# Changing a minibinder against ribosomal protein bS6

The binder covers a stretch of β-strands and an adjoining loop on bS6, a small ribosomal subunit protein from Chloroflexota. This surface mixes aromatic and aliphatic side chains with charged ones, mostly arginines.

Target sequence: MREYELTFIVSPSGEEDQLQATIERVSRLVAGVEGEVTDVQPWGRRRLAYPIRHQRDGYFVTLRLRCRAQATAEIERALGLTEEVLRHLLVRWEAA

Starting binder, 81 residues: MSEEEKIFKEKAKKIVEILKEKYGENVLVFPEPDDMFSVIIPKVQMELSLKREDPEHVTFGYKGQFYEATFEEFEEIVKNN

All structures and effects on binding here are computed, and none has been tested by experiment. Each mutant is made from, and compared with, the best design so far, called the parent sequence.

## S to M at position 49 and F to W at position 66

After S to M at position 49 and F to W at position 66, the binder is predicted to lose much of the parent sequence's affinity. In the parent, the binder's S49 rests against target A49 and Y50, while F66, on another strand, lies against target R47 and A49. The mutant has no reliable modeled pose. Both replacements are larger and may crowd the target's loop, but their effects cannot be separated.

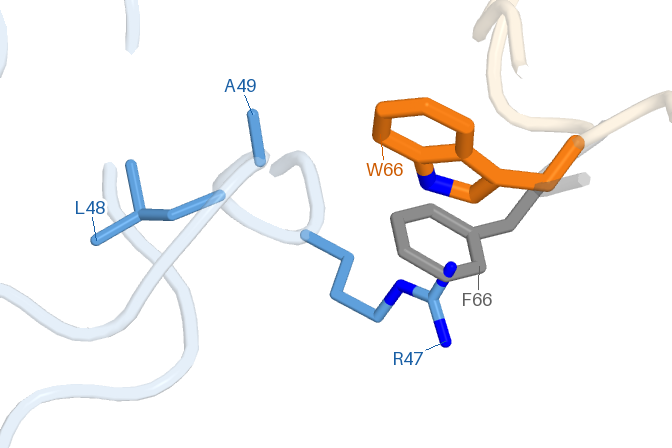
F to W at binder position 66 near target R47, L48 and A49, with the old side chain gray, the new one orange and target residues blue. Dashes in these pictures mark polar contacts in a single prediction; the text goes by what most predictions agree on, which may be fewer bonds.

## P to R at position 42

With P to R at position 42, the binder is expected to bind far less tightly. Its P42 sits in a loop and touches target E5. Arginine might seem a natural partner for that glutamate, yet no convincing complex emerges. Proline's compact ring and restrained backbone may matter more than a possible charge pair.

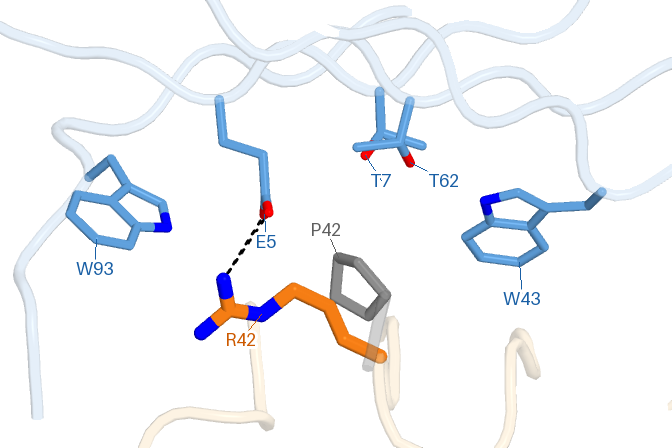
P to R at binder position 42, with target E5, T7, W43 and T62.

## F to Q at position 30

Think of F to Q at position 30 as a large downgrade to predicted binding. The binder's F30 lies in a loop against target R87 and L89, where an aromatic ring suits both the arginine's flat end and the nonpolar leucine. Glutamine probably covers this patch poorly, and the mutant's placement becomes uncertain.

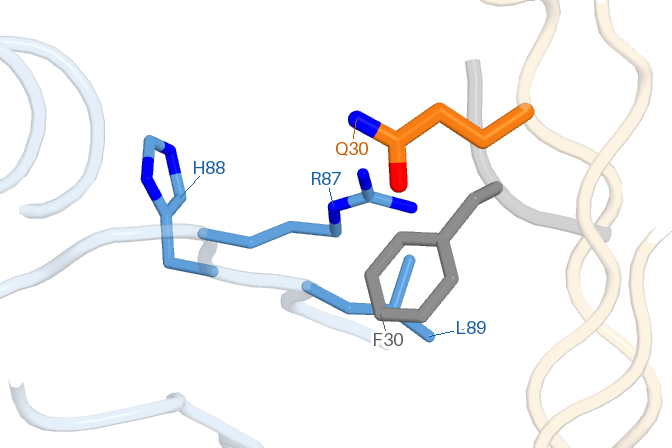
F to Q at binder position 30, with target R87, H88 and L89.

## E to D at position 32

Basically, E to D at position 32 leaves predicted binding about where it was. The binder's loop residue E32 hydrogen-bonds to target Y50 and forms a salt bridge with target R87, whereas the shorter aspartate keeps no steady contact. Meanwhile, binder S38 gains a hydrogen bond to R87 and binder K51 settles against Y50, which may compensate. The parent sequence keeps E32.

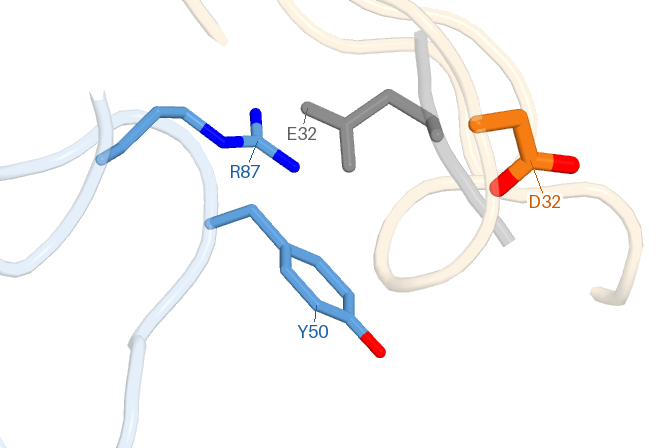
E to D at binder position 32, with target Y50 and R87.

## S to M at position 49 and F to V at position 66

After S to M at position 49 and F to V at position 66, the modeled affinity falls far below that of the parent sequence. No dependable pose remains to replace the parent's contacts with target R47, A49 and Y50. Methionine at binder position 49 has now fared badly alongside both a larger and a smaller residue at 66. That makes it a suspect, although position 66 could simply need phenylalanine.

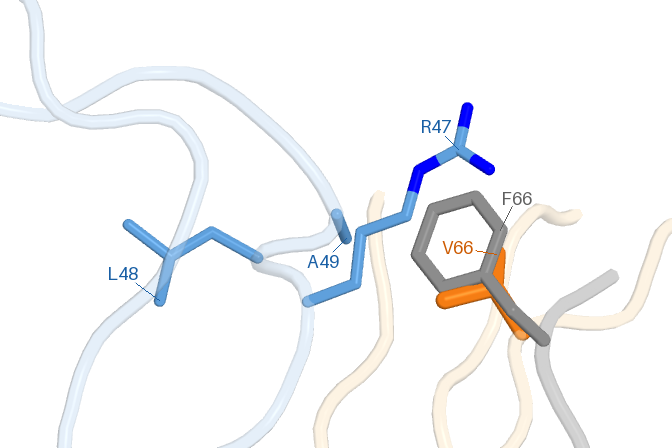
F to V at binder position 66, with target R47, L48 and A49.

## E to R at position 47

With E to R at position 47, the binder is expected to bind much more weakly. Its E47, on the second strand, hydrogen-bonds to the backbone of target A49 and nestles against that residue and target F60. A carboxylate can accept a hydrogen bond from a backbone NH, which arginine's side chain cannot do. That loss may explain why the mutant finds no clear position on the target.

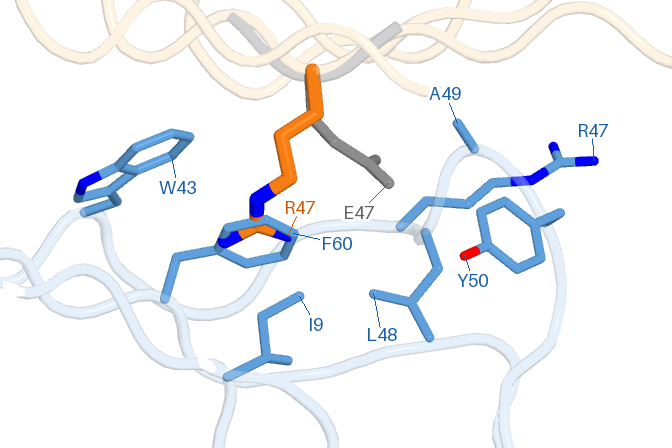
E to R at binder position 47, laid onto the parent's pose, with target L48, A49, Y50 and F60.

## Q to N at position 45

Think of Q to N at position 45 as a major setback for predicted binding. The binder's Q45, also on the second strand, lies against target W43 and shares a backbone hydrogen bond with target R46. Asparagine keeps the amide but is one carbon shorter, and the complex is no longer modeled with confidence. Reach across the tryptophan ring may be what counts.

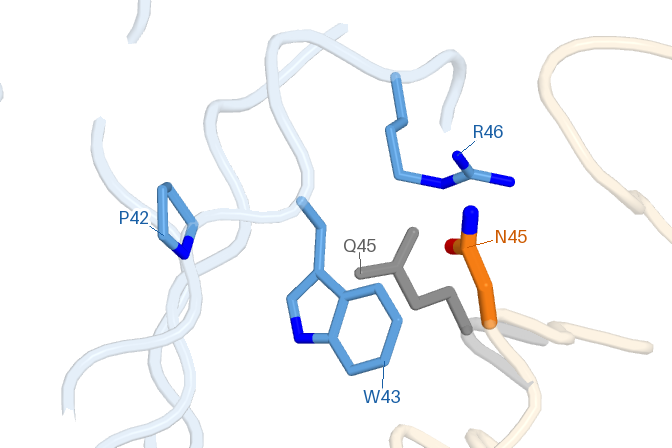
Q to N at binder position 45, with target P42, W43 and R46.

## E to S at position 47

Basically, E to S at position 47 pushes predicted binding sharply downward, again without a trustworthy pose. Serine is probably too short to reach the backbone of target A49 or to cover target F60. Taken with the arginine mutant, this suggests that the site needs both glutamate's length and its ability to accept a hydrogen bond.

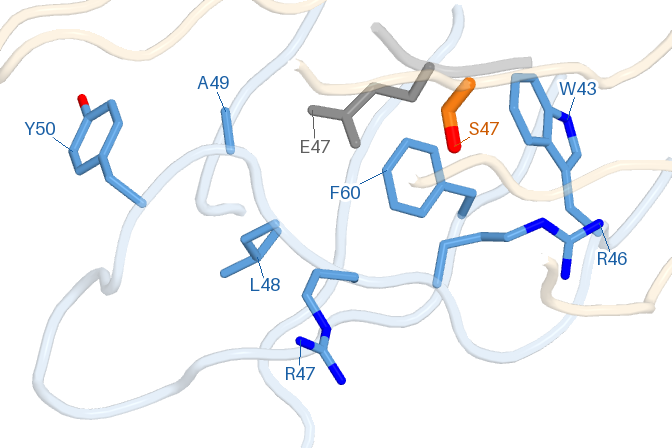
E to S at binder position 47, with target L48, A49, Y50 and F60.

## S to A at position 49

After S to A at position 49, the binder shows a predicted gain in affinity over the parent sequence. The alanine touches target A49 and Y50 just as the serine does. Nearby, binder E47 picks up contact with target L48, and binder T59 trades its packing against target A49 for a hydrogen bond to that residue's backbone. A small nonpolar side chain seems to suit this spot, which would also fit the poor showing of both methionine mutants. The change is carried forward.

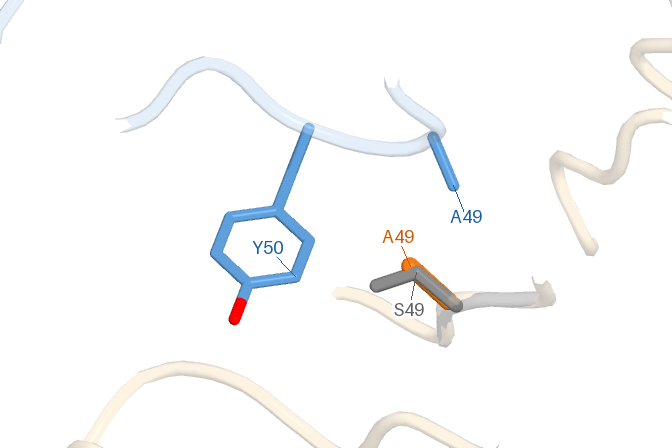
S to A at binder position 49, with target A49 and Y50.

## V to E at position 29 and E to P at position 47

With V to E at position 29 and E to P at position 47, the binder is expected to bind far less tightly. In the parent, binder V29 only grazes target L89, while E47 engages target L48, A49 and F60. The mutant cannot be placed reliably. Proline is the likelier cause, since it removes the carboxylate and fits poorly in a strand, but neither change is isolated.

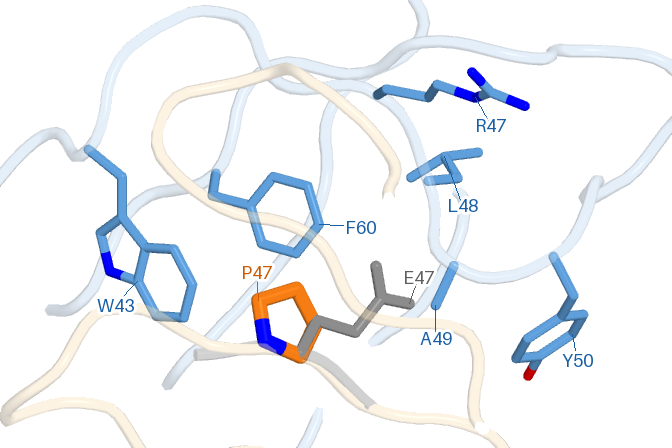
E to P at binder position 47, laid onto the parent's pose, with target L48, A49 and F60.

## M to Y at position 46 and L to E at position 48

Think of M to Y at position 46 and L to E at position 48 as a severe downgrade to predicted binding, with no credible pose. The binder's M46 and L48 merely brush target W43 and A49, respectively, so lost contacts explain little. Side chains alternate along a strand, and these probably face the binder's core, where a bulky ring or a charge could disturb the fold.

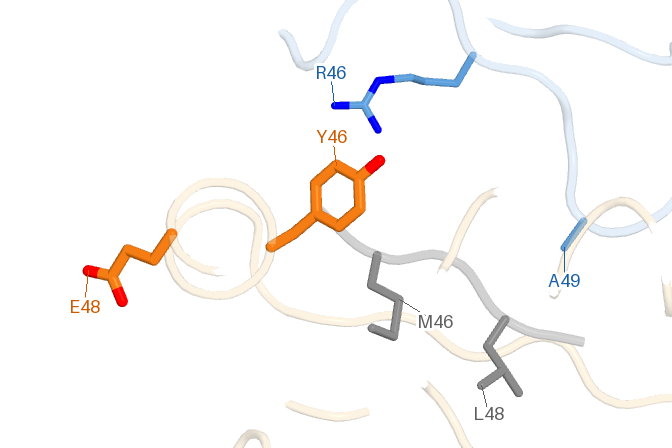
M to Y at binder position 46 and L to E at position 48, laid onto the parent's pose, with target R46 and A49.

## P to R at position 42, with A at 49

Basically, P to R at position 42 drives predicted binding steeply downward in this parent sequence too. The binder's proline now contacts target T62 as well as E5, and the arginine mutant lacks a settled pose. Alanine at binder position 49 does not offset the change.

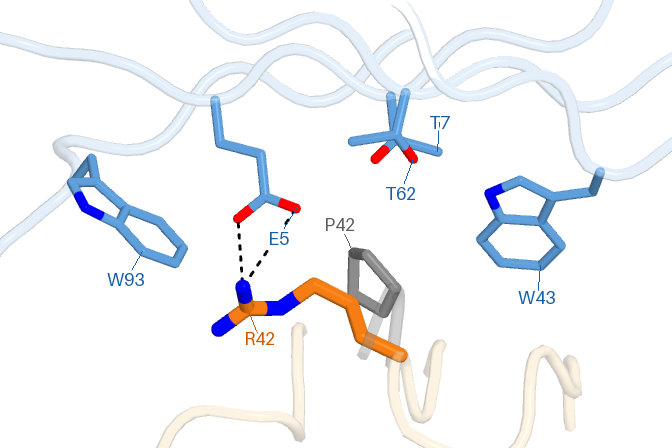
P to R at binder position 42, with target E5, W43 and T62.

## S to A at position 38

After S to A at position 38, the binder shows roughly the same predicted affinity as the parent sequence. Its S38, on the first strand, only skims target Y50 and R87, while the alanine sits against Y50. Contact with target L48 passes from binder E47 to binder F66. These shifts appear to balance, and the parent keeps its serine.

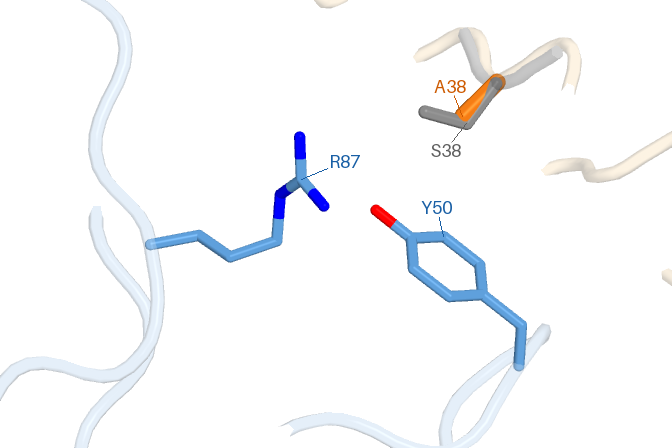
S to A at binder position 38, with target Y50 and R87.

## L to K at position 28

With L to K at position 28, the binder is expected to bind more tightly. The leucine in this binder loop touches target L89 and V91, and the lysine retains only V91. Binder P42 gains contact with target W43, but binder Q45 loses its backbone hydrogen bond with target R46, and binder E47 leaves target L48.

These contacts do not readily explain the gain. Lysine may suit a partly exposed site, resting its carbon chain on the valine while its charge stays in water. K28 joins the parent sequence.

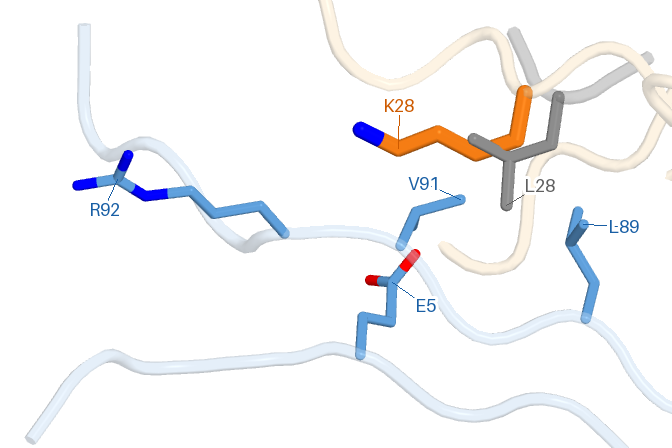
L to K at binder position 28, with target E5, L89, V91 and R92.

## P to R at position 42, with K at 28

Think of P to R at position 42 as a large downgrade to predicted binding here as well. The binder's proline is now tucked against target E5, W43 and T62, and with arginine the pose becomes doubtful. A long, charged side chain probably fits badly in the space that the small ring fills.

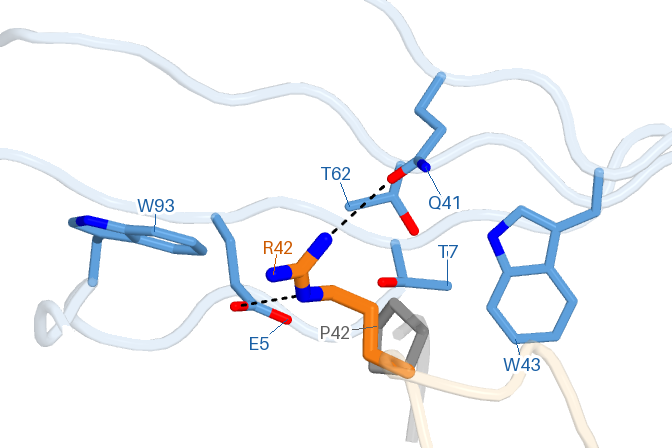
P to R at binder position 42, with target E5, Q41, W43 and T62.

## V to E at position 29 and M to P at position 36

Basically, V to E at position 29 together with M to P at position 36 pushes predicted binding upward. Binder V29 has no steady target contact in this parent, and E29 just brushes target L89. Binder P36 lies against target Y50, as the methionine does.

With contacts so similar, the cause is unclear. Proline might steady its loop, or glutamate might suit the positively charged target face, but neither can be credited alone. Both changes are carried forward. The result also strengthens the suspicion that proline at binder position 47 harmed the earlier E29 mutant.

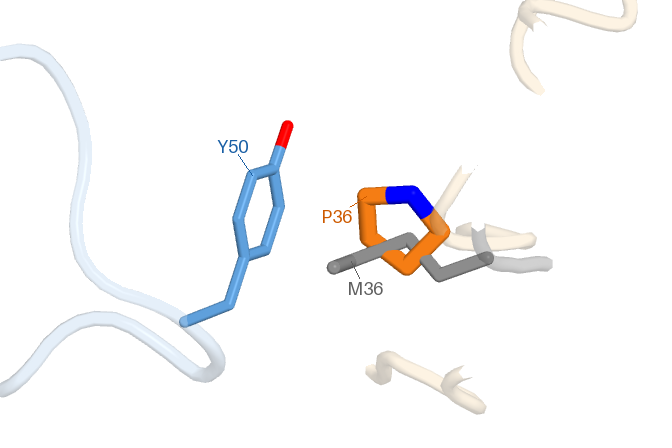
M to P at binder position 36, with target Y50.

## V to L at position 16 and P to L at position 36

After V to L at position 16 and P to L at position 36, the binder's predicted affinity is about level with the parent sequence. Binder position 16, in the first helix, makes no steady target contact with either residue. Leucine at 36 keeps the contact with target Y50, so proline's rigidity seems dispensable, unless the helix change masks a loss. Neither change is kept.

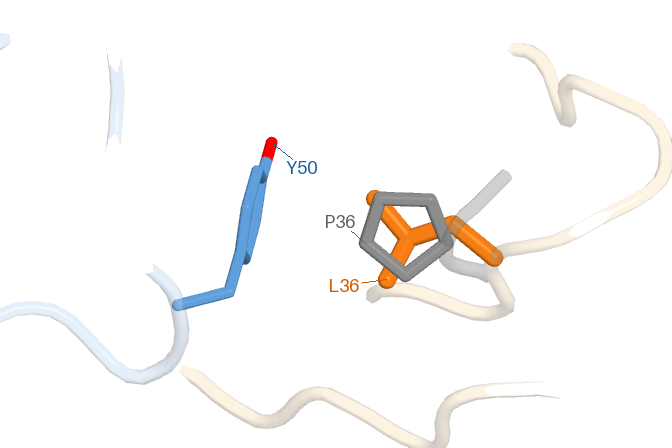
P to L at binder position 36, with target Y50.

## P to E at position 36

With P to E at position 36, the binder is expected to bind less tightly. The glutamate still touches target Y50, binder K51 joins it there, and binder P42 regains target E5. However, binder E68 loses its salt bridge with target R47. That loss may contribute, and a carboxylate probably suits the tyrosine ring less well than nonpolar methionine, proline or leucine. The parent sequence keeps P36.

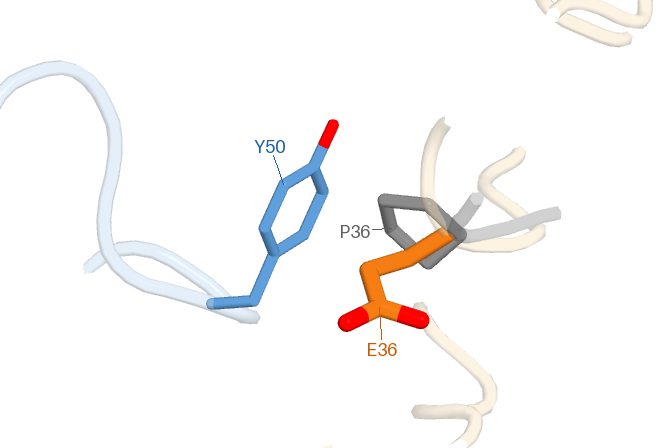
P to E at binder position 36, with target Y50.

## P to R at position 42, with E at 29 and P at 36

Think of P to R at position 42 as a heavy blow to predicted binding once more. The binder's proline rests on target W43 and T62, and the arginine mutant has no well-defined pose. The same result in every parent tested suggests a local need for a compact or rigid residue.

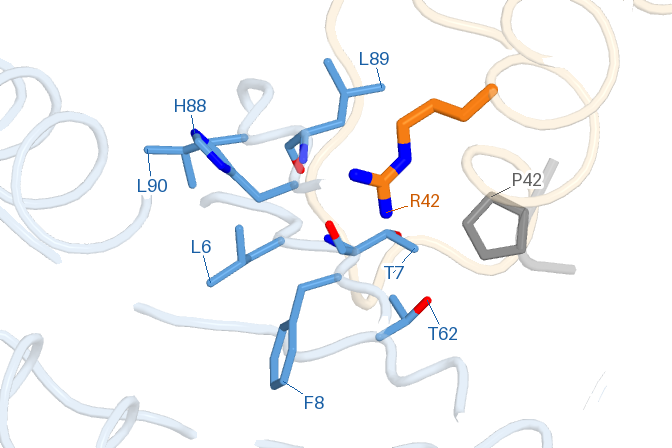
P to R at binder position 42, laid onto the parent's pose, with target T7, T62 and L89.

## The final design and what the target favors

The best design overall carries S to A at position 49, L to K at position 28, V to E at position 29 and M to P at position 36. It is predicted to bind far better than the starting binder, and its interface is modeled with confidence.

Final sequence: MSEEEKIFKEKAKKIVEILKEKYGENVKEFPEPDDPFSVIIPKVQMELALKREDPEHVTFGYKGQFYEATFEEFEEIVKNN

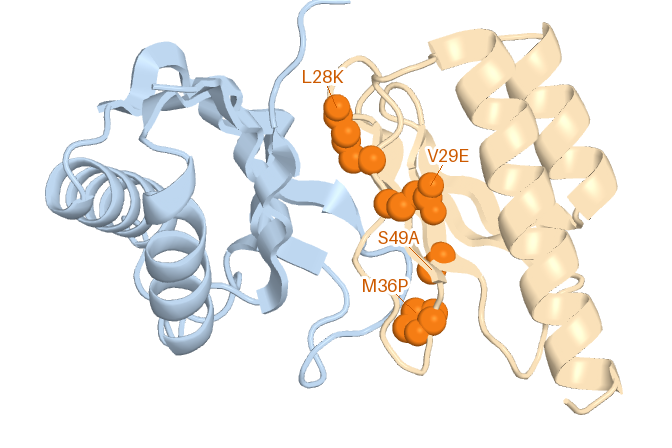
The whole final complex, with the target pale blue, the binder pale orange and side chains that differ from the start as orange spheres.

Around the target's loop, the predictions favor glutamate at binder position 47, hydrogen-bonded to the backbone of target A49 and lying against target F60. They also favor a small nonpolar residue at binder position 49 and a nonpolar one at 36, both against target Y50. Binder T59, F66 and E68 complete this region, with E68 pairing with target R47, though none is tested alone.

On the target's strands, the predictions favor the binder's aromatic F30 over R87 and L89, its compact P42 against W43 and T62, and the reach of its Q45 along W43. Lysine is preferred to leucine at binder position 28, beside target V91. Binder I40, which is never changed, covers target T7 and L89. Binder positions 32 and 38 tolerate the conservative changes tried.

The predictions argue against arginine at binder position 42, glutamine at 30, asparagine at 45, glutamate at 36 and replacing the glutamate at 47. On the weaker evidence of paired changes, they also discourage methionine at 49, replacing F66 and altering the nonpolar pair at 46 and 48.